# Shaping a helical minibinder against molybdenum cofactor guanylyltransferase

The target, molybdenum cofactor guanylyltransferase from Reinekea: MAVSMTRAVLVLSGGQSRRMKQDKSQLIYKGQTLLNWQVDRFKEAGYRVICQLKDRYPGYLGPLAGIDAALNQHQAILHWVVTPVDMPKLPIELVAQLFHEGQRQKVPVAFDHAPLPLYLQNTAKVRDILTEWLQSKNGKRSVYALIEELGGHWMPATHAKQELNNINTPEEWQKVIAVE

The starting binder, a 75-residue miniprotein: MSPIKIVFEYTRRMQASENMEDFNAIAAELIKYLAAQPPSEETERAKFFMKHVLALEGTDATERHARQEAERRRQ

Structure prediction before any mutation:
Amino acid sequence: MAVSMTRAVLVLSGGQSRRMKQDKSQLIYKGQTLLNWQVDRFKEAGYRVICQLKDRYPGYLGPLAGIDAALNQHQAILHWVVTPVDMPKLPIELVAQLFHEGQRQKVPVAFDHAPLPLYLQNTAKVRDILTEWLQSKNGKRSVYALIEELGGHWMPATHAKQELNNINTPEEWQKVIAVE
Amino acid sequence: MSPIKIVFEYTRRMQASENMEDFNAIAAELIKYLAAQPPSEETERAKFFMKHVLALEGTDATERHARQEAERRRQ
């Protein structure tokens, strides 16, 4: 019932990376798929987790399509942190920071001009912008553009910059699993 | 036991609190626990996490328990 103050973490598992030659969400990390590992760790931290939603539009239109699907399917959930699946080192405390600062600021919040991870409010205005952009052949497709459109706030990630790196190559993946 | 995982446990207890007195007791216990931990990078990250969690869960608990109180008074 208290869904108006409910928070959710969206784990984005977009299309295959050319450099990785496979779906990153299915990489094995600590005995699980990377996706399941991310879902389980956010659930352990106390978050409702959303993932693997079908985009509302055919073809892959980028990360905004995944955000659009989540916000439209869960309109009663106001507060969102959007995380990429390929960032297994993202510290949980930064997710809490994003929720806290985002709820205070009431605009998108992200780190160091990197568009993910991102705090975003699920308002009718945000959903309408996403619909307009995704339905237009020449509409904007980047999360960065959405943050700028909504007057987002950028925080420094001072002590966690390496932890905010995406995994883009098999070599980078080997480094992640070797550091235990 | 990892300090941040202790905060996870307390977060679940705070989310399940029955009233604000219960919430505040759980929060106070967590604060005391982390204050007693040896200085370390892990402890400092857990304290940082706790600060944000307490703010977020405190707001949620305040609204949840105020709503429950209002429901009782309607009877």

The site centred on two helical stretches of the target, one carrying E44 and A45, the other I92, E93, A96, Q97, F99 and H100, with R7 on a nearby strand. The binder's first helix presented K5, F8 and R12. Its third presented R45, F48, F49, H52, A55, L56, E57 and D60.

All structures and binding effects here were computed and would need experiments to confirm them.

## R12T

For R12T, the computation gave weaker binding than the starting design. Binder R12, on the first helix, had hydrogen-bonded to the backbone of target E44. Threonine touched target M1 instead, and was probably too short to reach that backbone. The mutation was dropped.

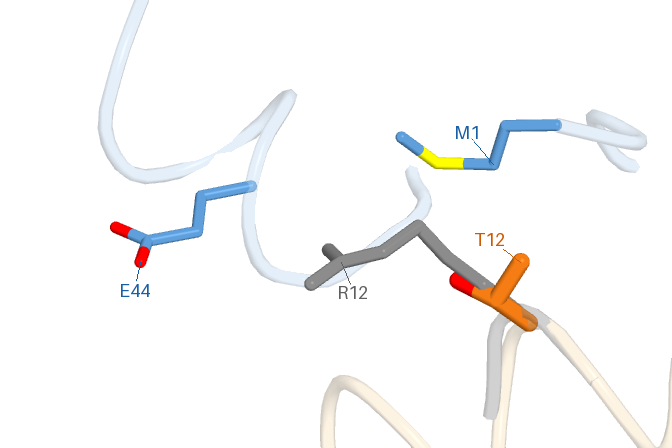
R12T beside target M1 and E44, with the old side chain gray, the new one orange and target residues blue. Only one of the repeated predictions is pictured each time, with dashes for its possible hydrogen bonds; the text goes by what most predictions agree on, which may be fewer bonds.

## F8P/E57M

The predicted affinity of F8P/E57M was far below the running best, and the candidate could not be placed reliably. Binder F8 had lain against target E44, A45 and I92, while binder E57 had formed a salt bridge with target R7. Proline disrupts helices and methionine carries no charge, so either mutation could have been responsible.

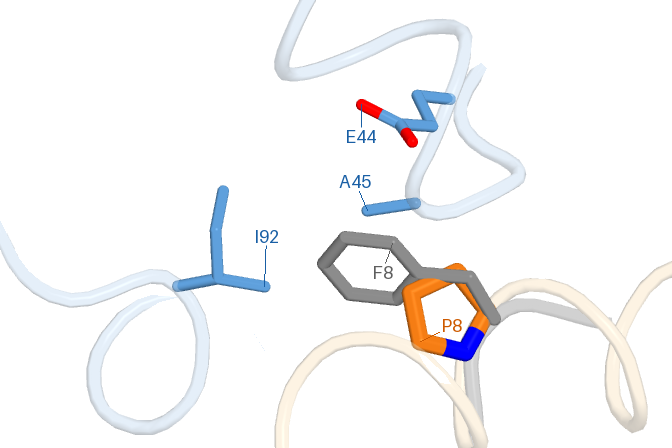
F8P laid onto the earlier design's pose, with target E44, A45 and I92.

## F49W/H52Y

F49W/H52Y was predicted to be far worse. On the third helix, tryptophan kept F49's contacts with target I92 and E93 but lost A96. Tyrosine kept H52's neighbours, target A96, Q97 and H100, but lost the hydrogen bond to H100. Binder K5 also parted from target E44. The larger rings may have disturbed the fit, though their effects could not be separated.

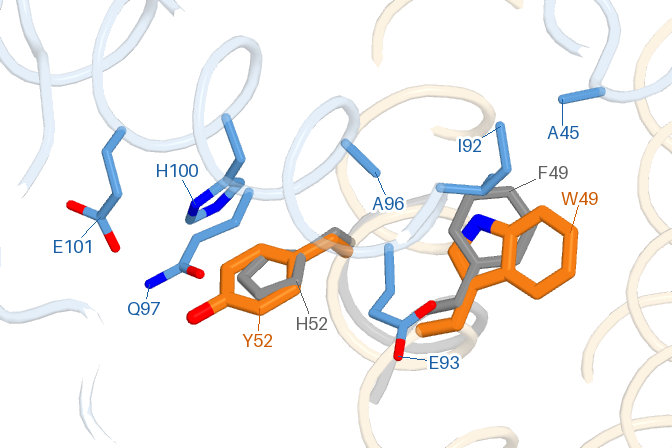
F49W/H52Y among target I92, E93, A96, Q97 and H100.

## Q15R

Q15R yielded a tighter predicted binder. Glutamine, on the first helix, had only grazed target G46. Arginine hydrogen-bonded to the backbones of target A2 and G46 and rested against both, as well as V3. Its long chain and forked guanidinium group probably suited the exposed carbonyls of these loops. This candidate became the running best.

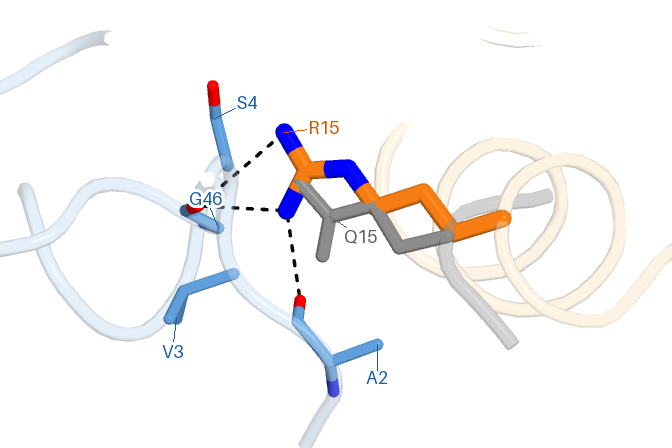
Q15R with target A2, V3, S4 and G46.

## R12K

With the running best as the baseline, R12K left predicted affinity about level. In this background, binder R12 lay against target M1 rather than bonding to E44, and lysine found no lasting partner. The M1 contact therefore seemed to matter little, while lysine preserved the charge and much of the length that threonine lacked. Arginine was retained.

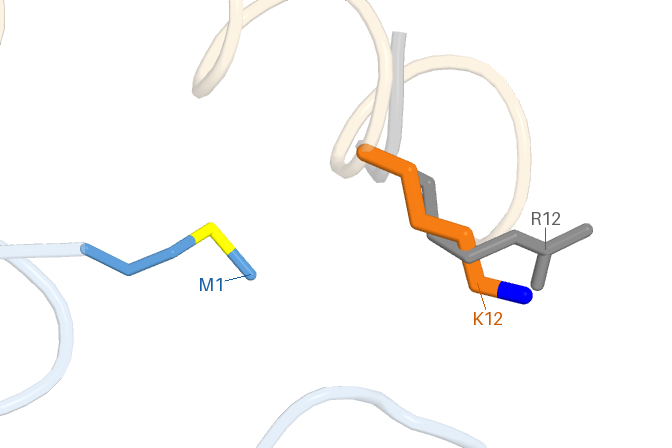
R12K near target M1.

## F8L/L56F

Much weaker binding was computed for F8L/L56F, with no dependable binding arrangement. Binder F8 had covered target E44, A45 and I92, and binder L56 had met target F99 and H100. Both positions stayed hydrophobic, suggesting that shape mattered at one or both: leucine may have underfilled the first space, or phenylalanine crowded the second.

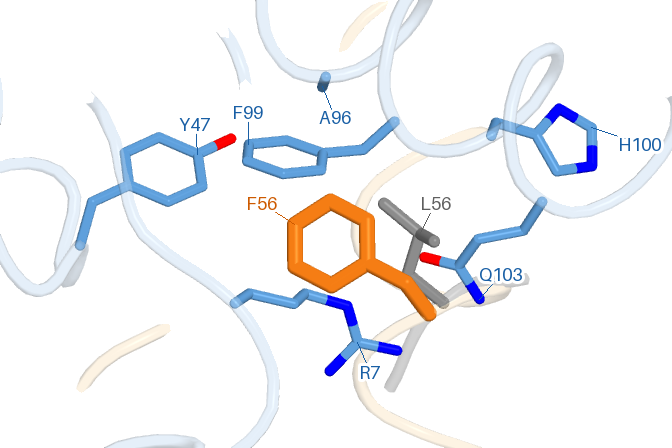
L56F with target R7, A96, F99 and H100.

## F49Y/H65F

The prediction for F49Y/H65F was better. Tyrosine kept F49's contacts with target I92, E93 and A96, while position 65, farther along the third helix, had no persistent partner before or after. Binder I4 gained contact with target I92, and binder R12 left target M1. These small shifts did not clearly explain the gain or assign it to either mutation. Both joined Q15R in the running best.

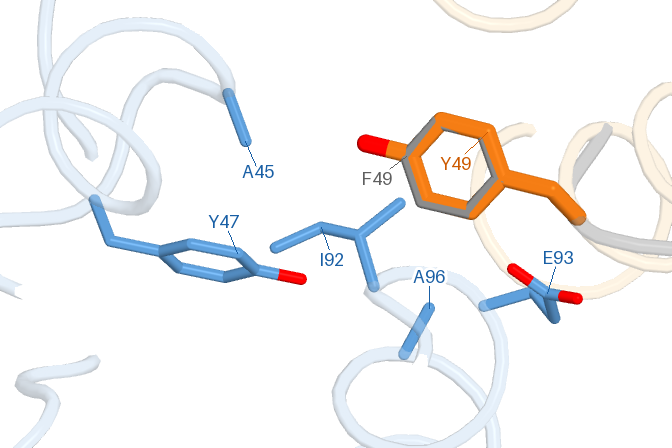
F49Y with target I92, E93 and A96.

## A55L/L56V

A55L/L56V produced a far looser binder in the model. Leucine at 55 touched target H100, as alanine had. Valine at 56 still met target R7, F99 and H100 but no longer reached A96. Shortening this side chain may have left a gap, and valine also favours helices less than leucine does. Crowding at 55 was equally possible.

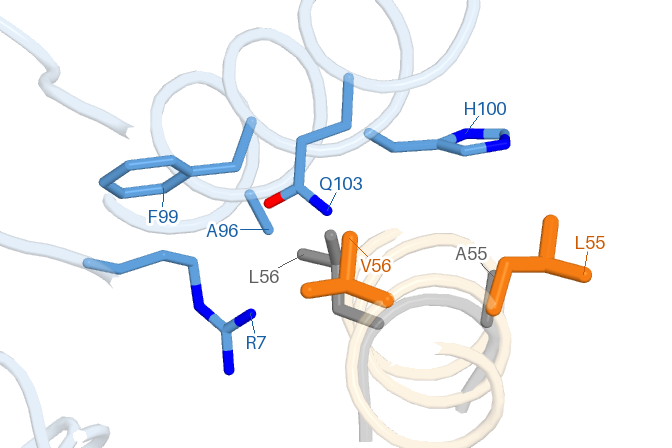
A55L/L56V with target R7, A96, F99 and H100.

## R15K

Against the running best, R15K sharply lowered predicted affinity. Binder R15 had hydrogen-bonded to the backbones of target A2 and G46 and nestled against A2, S4 and G46. Lysine lost all of this yet remained near the positive charge of target R7. The binder moved, and its F48 lost touch with target H159. Arginine's value thus appeared to lie in its reach and bonding geometry rather than charge alone.

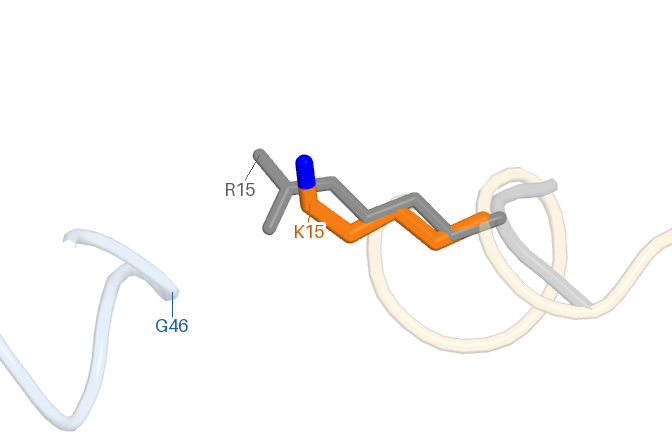
R15K near target G46, with the old binder laid onto the new pose.

## R15K/R45Y

Computed binding for R15K/R45Y was far weaker, and no trustworthy placement emerged. Besides removing the arginine at 15, the pair replaced binder R45, which had leaned on target E93 and formed a salt bridge with it. Tyrosine cannot supply that charge, but because R15K alone was already so damaging, the cost of R45Y remained unknown.

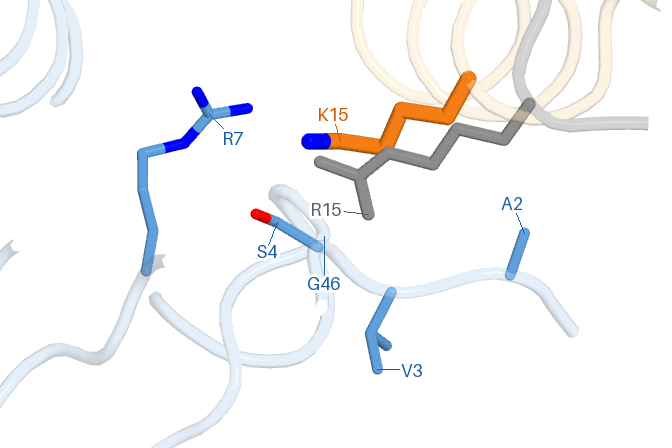
R15K with target A2, V3, S4, R7 and G46.

## F8Y

The modelled affinity of F8Y was similar to the running best. Tyrosine covered target E44, A45 and I92 just as phenylalanine had. The shared ring presumably did the work, with the hydroxyl adding no evident benefit. Phenylalanine stayed.

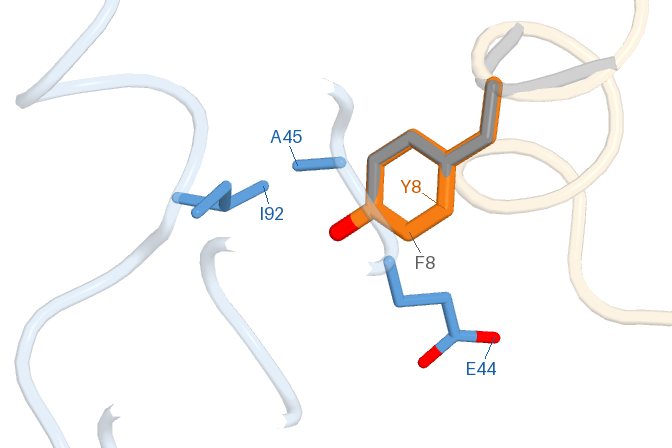
F8Y against target E44, A45 and I92.

## F8Y/R12L

F8Y/R12L came out far worse in prediction. Binder R12, which in the running best again hydrogen-bonded to the backbone of target E44, gave way to a leucine touching target M1. Y8 kept target E44 and A45 but lost I92, binder I4 also lost I92, and binder K5 no longer rested against E44. Since F8Y alone was tolerated, R12L was implicated, by itself or in combination. Like threonine, leucine lacked a long, positively charged arm.

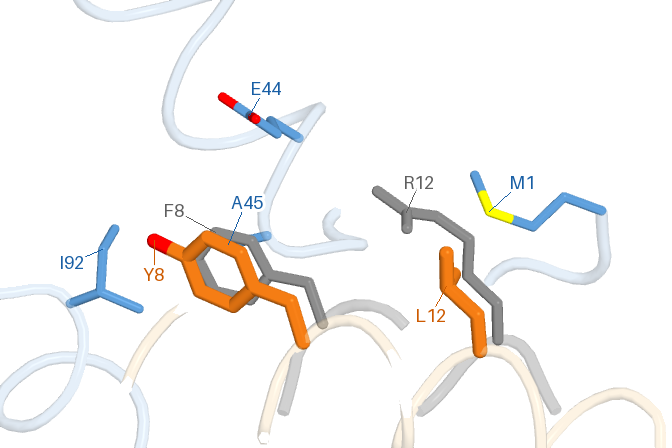
F8Y/R12L with target M1, E44, A45 and I92.

## F48E

F48E gave a looser predicted binder. The ring of binder F48, on the third helix, had spread across target E93, Q97 and H159, whereas glutamate held no stable contact. Binder I4 also lost target I92, and binder L56 lost target A96. Removing a broad surface and placing a negative charge near E93 probably both contributed.

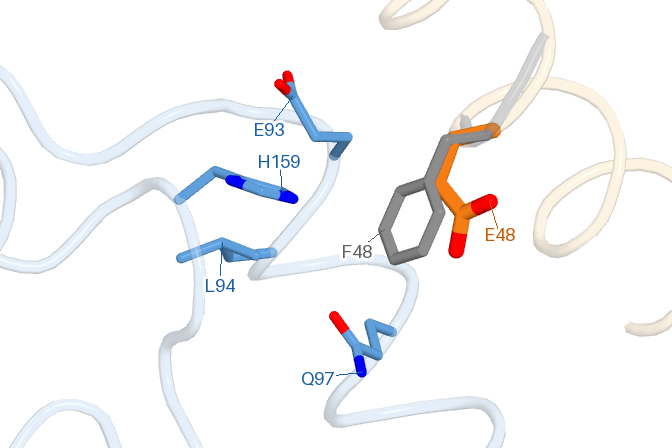
F48E with target E93, L94, Q97 and H159.

## R13K

Relative to the running best, R13K kept expected affinity near baseline. Neither side chain at this first-helix position engaged the target consistently, so the conservative exchange had little to disturb. It was not carried forward.

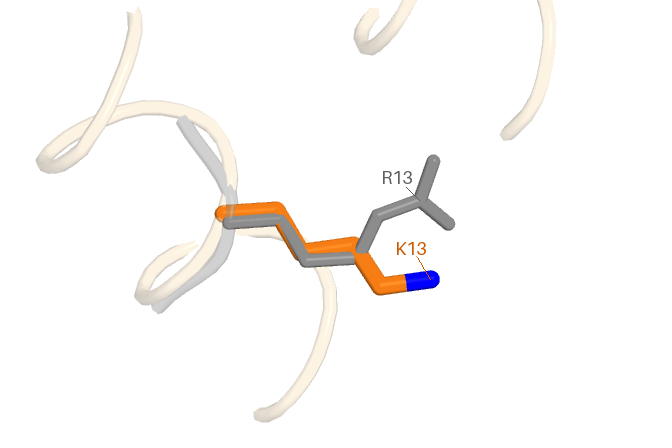
R13K, with no target residue close enough to be drawn.

## K5N

For K5N, computed binding was much weaker. Binder K5, early in the first helix, had lain along target E44 and formed a salt bridge with it. The shorter, neutral asparagine only brushed E44. Binder I4 lost target I92 and binder F48 lost target H159, suggesting that the charge pair had helped seat both helices.

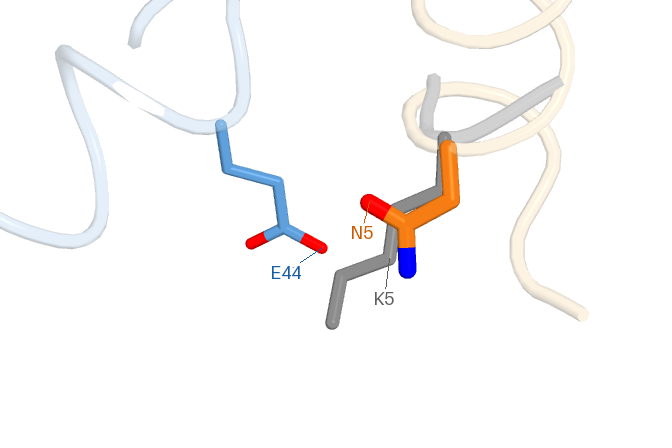
K5N beside target E44.

## The resulting design

The best design overall carried Q15R/F49Y/H65F. It was predicted to bind far better than the start, with a confidently modelled interface.

Its sequence: MSPIKIVFEYTRRMRASENMEDFNAIAAELIKYLAAQPPSEETERAKFYMKHVLALEGTDATERFARQEAERRRQ

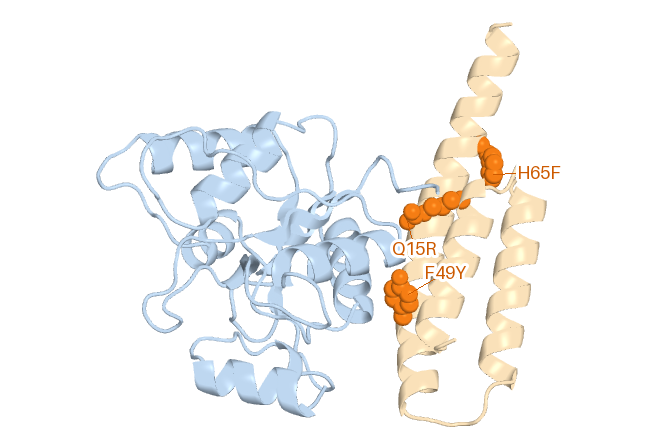
The final complex, with the target pale blue, the binder pale orange and side chains that differ from the start as orange spheres.

## What this target wants from a binder

On the binder's first helix, the predictions favoured lysine at 5 to pair with target E44, phenylalanine or tyrosine at 8 over target A45 and I92, and a long, positive side chain at 12. Position 15 called specifically for arginine, bonded to the backbones of target A2 and G46.

On the third helix, they favoured phenylalanine at 48 across target E93, Q97 and H159, and tyrosine at 49 over I92 and A96, although the tyrosine was tested only with H65F. The best model also kept binder H52 bonded to target H100, A55 and L56 fitted against that same histidine, R45 paired with target E93, and E57 and D60 paired with target R7. None of these was tested alone.

The predictions argued against asparagine at 5, threonine or leucine at 12, lysine at 15 and an acid at 48. Paired mutations further cautioned against proline in the first helix, larger rings at 49 and 52, and resizing the side chains at 55 and 56.